# Nanobody variants against a euryarchaeal ASCH domain-containing protein

Target sequence: MREPFASMIVRGEKKWEIRKTNTNIRGEVIILSQGYALGKAKLADVLGPFTVEELLEFKDYHRADEDFLRSYSGGKKLYAWVFEEPEEFEKKVRVKIPRGAQVWVKID

Starting nanobody (VHH): QLQLVESGGGLVQAGGSMRLSCAASRNIDFDILGWHRQAPGKQRELVAKILKDWTEYADSVKGRFTISRDNTKNTVYLQMNSLKVEDTAVYYCAARELGTSDEYWGQGTQVTVSS

Predicted complex (target, then binder):
Amino acid sequence: MREPFASMIVRGEKKWEIRKTNTNIRGEVIILSQGYALGKAKLADVLGPFTVEELLEFKDYHRADEDFLRSYSGGKKLYAWVFEEPEEFEKKVRVKIPRGAQVWVKID
Amino acid sequence: QLQLVESGGGLVQAGGSMRLSCAASRNIDFDILGWHRQAPGKQRELVAKILKDWTEYADSVKGRFTISRDNTKNTVYLQMNSLKVEDTAVYYCAARELGTSDEYWGQGTQVTVSS
């Protein structure tokens, strides 16, 4: 994932982060990009599996274009990680994440 | 293997309201559900679609129409408010199972908006 997506999640400008994998993780997570914590959001649901064509029908939620989705998918199905209650930190924070305290989500 | 049955259409005056229903023959929680319409002499167009709680609308109906669902009844609805004569069409319920190309269509219900 490119950097604007991580910032868009914490700012509430996009609600769906498109990933190749499912997850059972739910609740508050810290959004990471390139070794920095940008903010937090609630991972409320995971939708899918989707084809690229199906995701293009919901573009307003994920903000990804067709070229990105096709390149990223590599022909495989994709999942939408649904984020709610976003909160952007005033300053991004360089972090080393302790295991077990919170679930950290990298958005590359 | 999915049956969709529309109901609720009819005649309504401009400015009025109407609710369409679409009953599904199985659980539809993980289907993309939608309403399409076809006016005389025009191509079928998407009106609204829903996946779980996530919706999309055609620009021509945004703010006037609301798609919703009742999971306990396997039913999707289209609430149509502030109806205009140009909303006159046959309205079709459609479903697509996620991850496949399988589409299912109802037989349609006529909506006629009089001036």

The site on the target spanned helix residues Glu54, Glu57, Phe58 and Tyr61, strand residues Trp16, Asp45, Leu47 and Val82, and loop residues Lys15, Gly48, Pro49, Phe50 and Lys77. Numbering is sequential along each chain and follows no antibody scheme.

All structures and outcomes came from computing and comparing models, with nothing measured. Each variant was built on and compared with the baseline, the best design up to that point.

## L98Y

Replacing Leu98 in the binder's CDR3 with tyrosine was predicted to weaken binding. The edit exchanged an aliphatic side chain for a larger, hydroxyl-bearing ring. Neither the start nor the variant could be placed reliably on the target, so contacts could not explain the result.

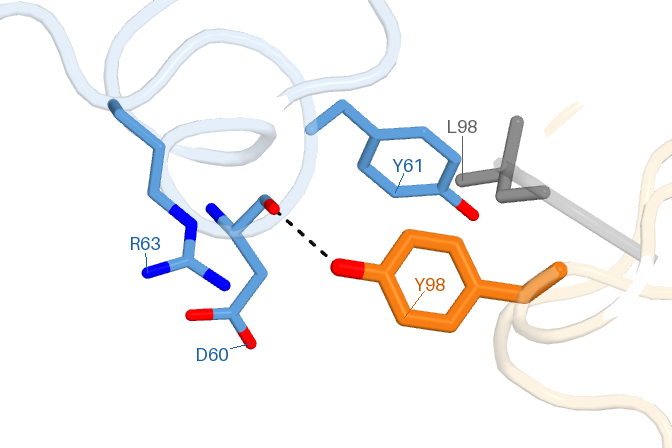
L98Y near target Asp60, Tyr61 and Arg63 (blue), with the old side chain in gray overlaid on the pose of the new one in orange. The close-ups each come from a single predicted structure, whose polar contacts are dashed; only those that persist from model to model count as bonds in the text.

## I32N+W54L

This variant, edited in CDR1 and CDR2, was predicted to bind more weakly than the start. It made binder position 32 polar and removed the large ring at 54. Lost hydrophobic surface may have mattered, but the binding geometry remained uncertain.

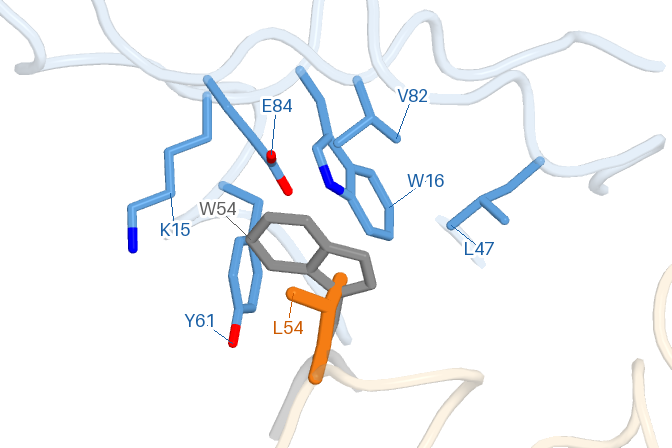
W54L with target Lys15, Trp16, Leu47, Tyr61, Val82 and Glu84.

## L98H

Histidine at binder position 98 also gave weaker predicted binding. Both rings tried here had fared worse than leucine, suggesting a preference for an aliphatic side chain, though there was no dependable pose to show why.

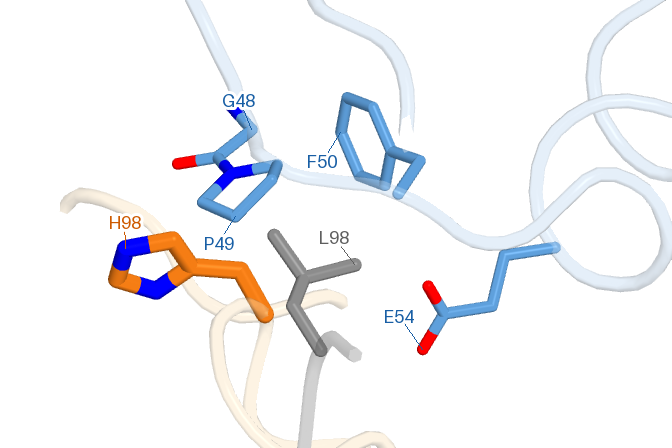
L98H with target Gly48, Pro49, Phe50 and Glu54.

## I32H

With histidine replacing Ile32 in CDR1, the nanobody was predicted to bind more weakly. A branched hydrocarbon had become a polar ring, but its target partners could not be established.

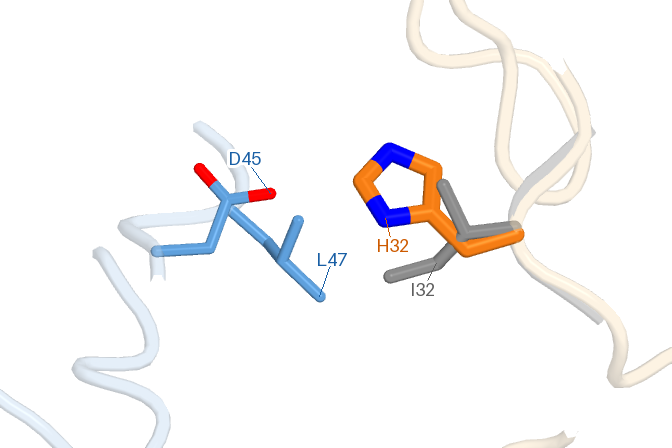
I32H near target Asp45 and Leu47, with the old binder overlaid on the new pose.

## R96Y

Changing CDR3 Arg96 to tyrosine lowered predicted affinity. Removing a positive charge could be costly against an acidic site, although the unresolved placement left that as conjecture.

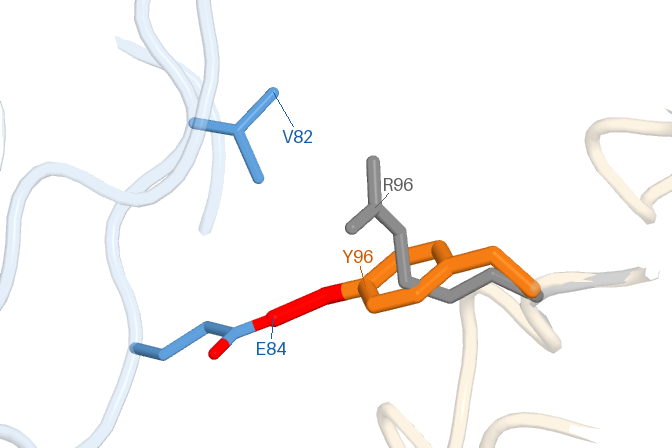
R96Y near target Val82 and Glu84, with the old binder overlaid on the new pose.

## I32N+G99K

Together these edits were predicted to weaken binding, and the start remained the baseline. CDR1 lost a hydrophobic side chain while CDR3 traded flexible glycine for a long, charged lysine. No reliable complex emerged, and the two effects could not be separated.

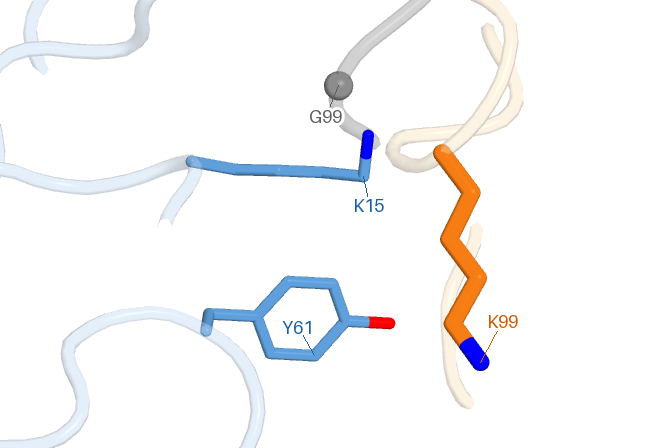
G99K near target Lys15 and Tyr61, with the old binder overlaid on the new pose.

## T100K

The variant with lysine in place of CDR3 Thr100 was predicted to bind more tightly and became the baseline. The binder now adopted a credible pose, in which Lys100 only grazed target Glu54. General attraction to the acidic helix seemed a likelier explanation than that marginal contact.

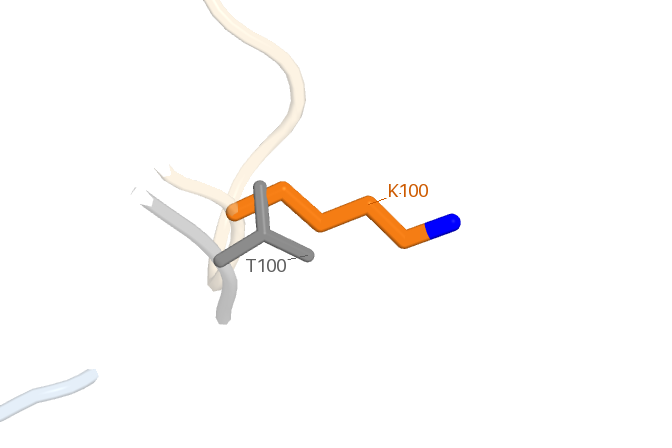
T100K, with no target residue near enough to draw.

## E56R

Reversing the charge at CDR2 position 56 tightened predicted binding, and the edit was carried forward alongside T100K. Binder Glu56 had rested against target Phe58, close to the similarly negative Asp60. Arg56 lay against target Glu57 instead. The gain probably came from replacing repulsion with a charge suited to this acidic surface.

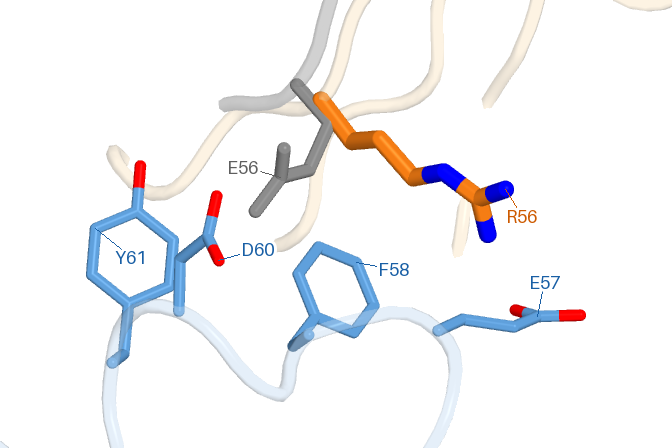
E56R with target Glu57, Phe58, Asp60 and Tyr61.

## D29N+L33M

This double CDR1 variant was predicted to bind more tightly, so both edits joined the baseline. Neither position touched the target consistently before or after, leaving the gain unexplained by contacts. Reduced negative charge or altered packing within the binder may have helped.

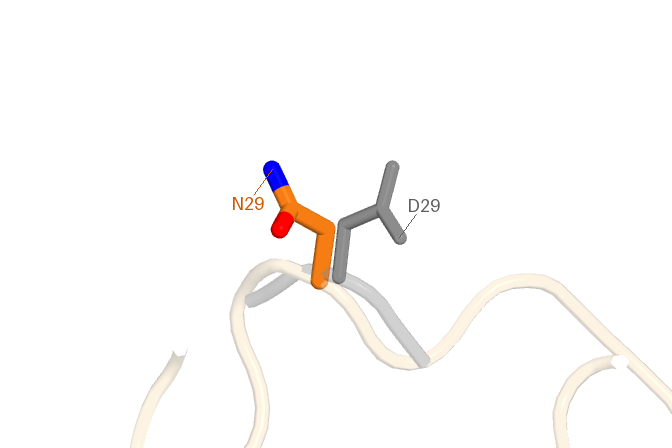
D29N, with no target residue near enough to draw.

## K100T+S101G

Restoring Thr100 while changing Ser101 to glycine gave tighter predicted binding and a new baseline. Neither new CDR3 residue held a target contact. The glancing touch between binder Lys100 and target Glu54 disappeared, as did binder Leu51's packing against target Phe58 and the hydrogen bond from the binder's Gly99 backbone to Glu54.

These losses did not explain the improvement. Glycine may have let the loop settle differently, but it was not tested alone.

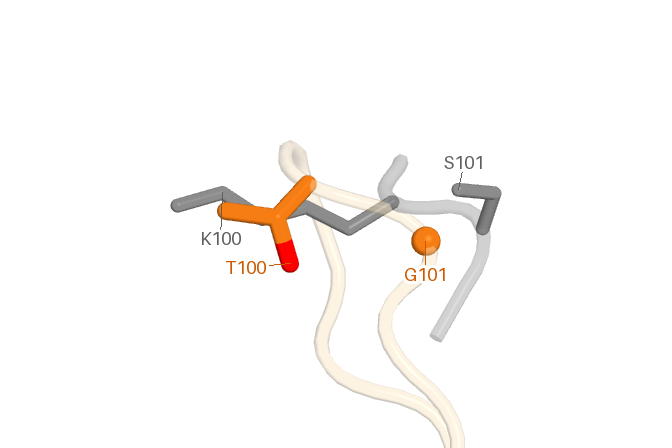
K100T+S101G, with no target residue near enough to draw.

## K52T+R56N

With these CDR2 edits, the nanobody was predicted to bind far more weakly. In the baseline, binder Lys52 formed a salt bridge with target Asp45 and lay against Leu47, while binder Arg56 met target Glu57. The shorter, neutral replacements left no reliable pose, plausibly because both reach and charge complementarity were lost.

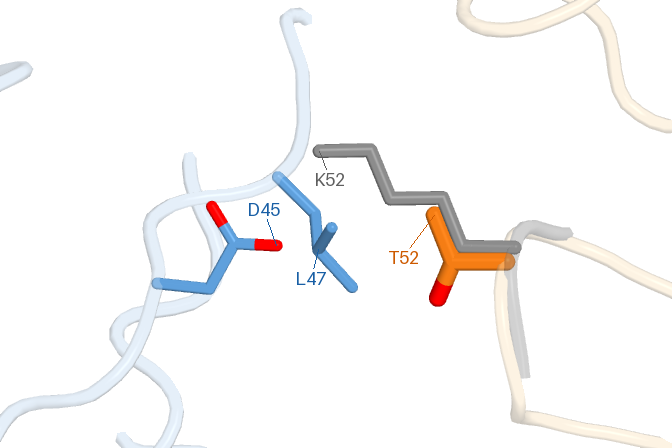
K52T near target Asp45 and Leu47, with the variant overlaid on the baseline pose.

## K52S

Serine at binder position 52 was enough to weaken predicted binding greatly, and the placement became uncertain even with Arg56 retained. Lysine apparently did two jobs: its charged tip paired with target Asp45, and its hydrocarbon stem covered Leu47. Serine was suited to neither.

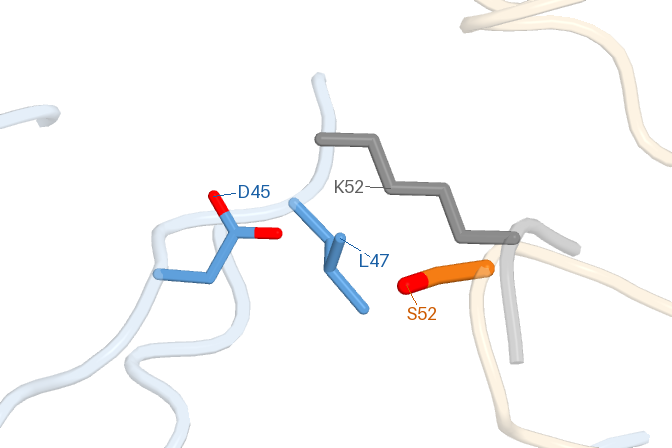
K52S near target Asp45 and Leu47, with the variant overlaid on the baseline pose.

## I32N+R96H

Predicted affinity fell sharply with this pair. Binder Ile32 had packed against Glu54 and Phe58 on the target helix, and binder Arg96 had lain along Glu54 and formed a salt bridge with it. The variant had no dependable pose. Polar asparagine and shorter, mostly neutral histidine probably loosened this shared grip, though their individual costs were unknown.

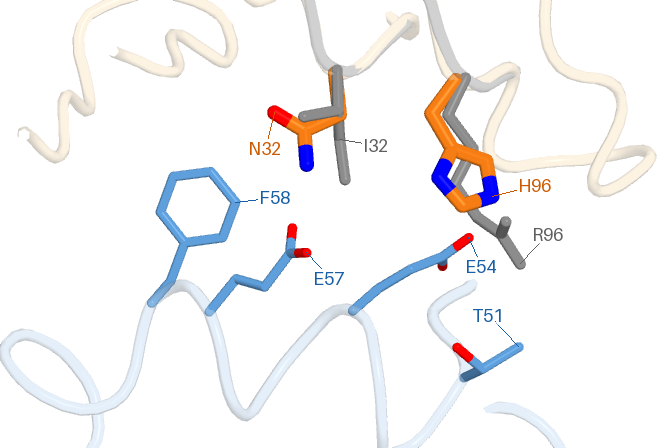
I32N+R96H near target Thr51, Glu54, Glu57 and Phe58, with the variant overlaid on the baseline pose.

## L51I+L98F

This variant, edited in CDR2 and CDR3, was predicted to bind much more weakly, and its pose shifted. Binder Leu51 had contacted target Phe50, whereas Ile51 met Leu47 and Phe58. Binder Leu98 had covered target Gly48 and Phe50, whereas Phe98 reached Asn22, Val46, Leu47, Gly48 and Tyr79.

New hydrogen bonds linked binder Asp31 and the Gly99 backbone to the target backbone at Gly48, and binder Arg96 to the backbone at Pro49. However, binder Ile32 left target Glu54 and Phe58, and the binder's Thr55 backbone lost its hydrogen bond to target Tyr61. The new contacts apparently could not make up for those surrendered, and neither edit could be blamed alone.

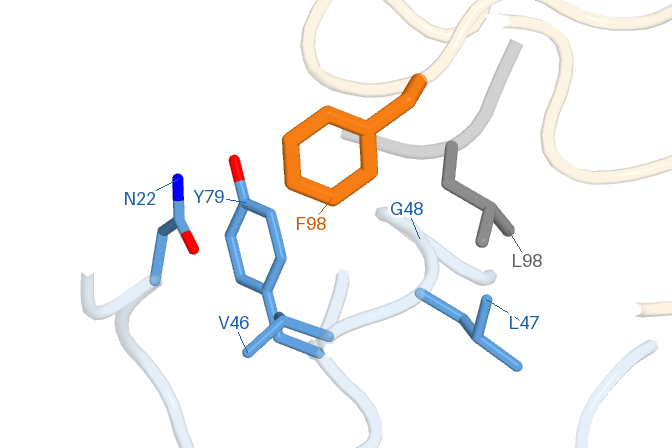
L98F near target Asn22, Val46, Leu47, Gly48 and Tyr79, with the old binder overlaid on the new pose.

## I32L+R96N

Far weaker binding was predicted for this combination, which could not be positioned with confidence. Leucine kept binder position 32 hydrophobic but changed the shape that had fitted target Glu54 and Phe58. Neutral Asn96 could not reproduce arginine's salt bridge to Glu54. Either change, or both, could have caused the drop.

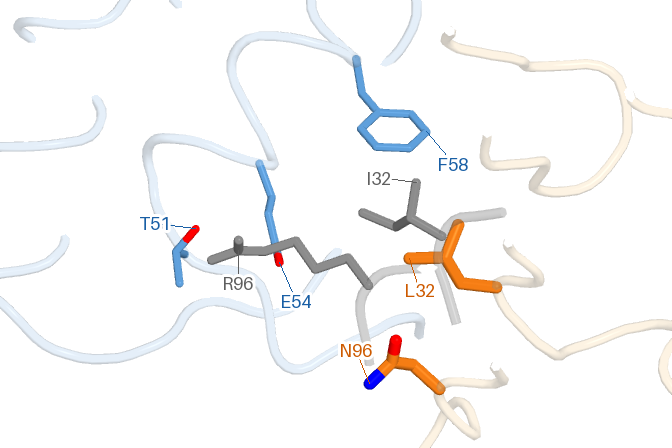
I32L+R96N with target Thr51, Glu54 and Phe58.

## I32V

Trimming binder Ile32 to valine caused a large loss of predicted affinity. Val32 still packed against target Phe58 but no longer reached Glu54. Since only one carbon was removed, the position appeared to need a close fit as well as hydrophobicity.

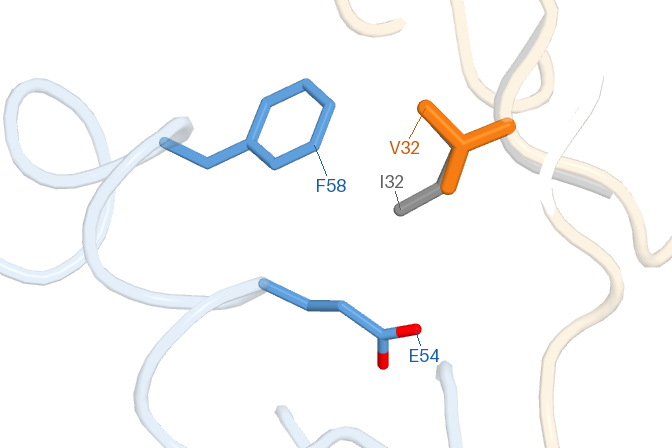
I32V with target Glu54 and Phe58.

## K52N

With asparagine replacing Lys52, the binder was predicted to bind far more weakly, and the baseline stood. The pose again became unreliable. Asparagine can form hydrogen bonds, but presumably lacked the charge for target Asp45 and the long stem for Leu47, as serine and threonine had.

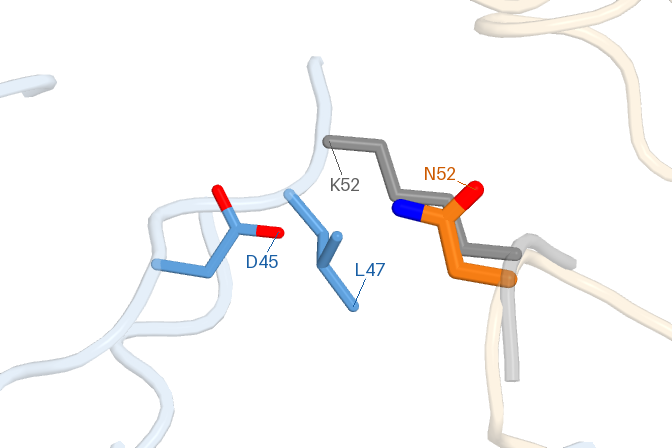
K52N near target Asp45 and Leu47, with the variant overlaid on the baseline pose.

## Overall best design

The best design carried D29N+L33M+E56R+S101G, with position 100 back at threonine. It was predicted to bind far more tightly than the start, and its interface was modelled with moderate confidence.

Final sequence: QLQLVESGGGLVQAGGSMRLSCAASRNINFDIMGWHRQAPGKQRELVAKILKDWTRYADSVKGRFTISRDNTKNTVYLQMNSLKVEDTAVYYCAARELGTGDEYWGQGTQVTVSS

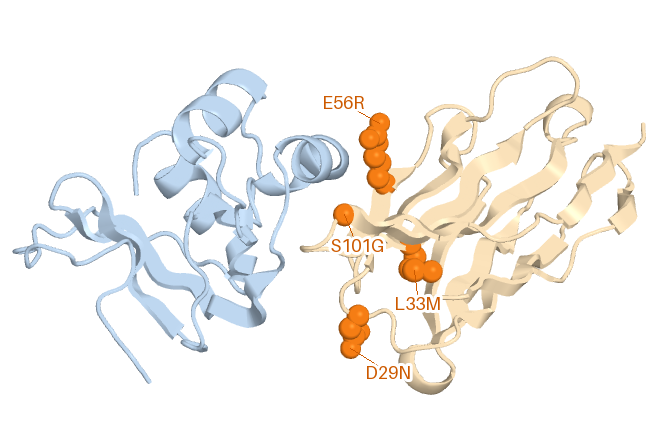
The final complex, with the target in pale blue, the binder in pale orange and side chains differing from the start as orange spheres.

## What the target wants from a binder

The predictions favored long, positive binder side chains facing the target's acids: Lys52 at Asp45, Arg96 at Glu54, and Arg56 at Glu57. Binder Lys49 also met Glu57 but was never varied.

They also favored closely fitting hydrophobic binder residues: Ile32 against target Glu54 and Phe58, Leu51 against Phe50, and Leu98 against Gly48 and Phe50. The broad ring of binder Trp54 covered target Lys15, Trp16, Tyr61 and Val82, although it, like Leu51, was edited only in combination. Hydrogen bonds from the binder backbone completed the interface, joining Thr55 to target Tyr61, and Gly99 to target Lys77 and the Pro49 backbone.

The predictions argued against an acid at binder position 56, short neutral residues at 52, losing arginine at 96, smaller or polar residues at 32, and rings at 98. Even conservative swaps could be costly at the interface, while some favorable edits lay outside it.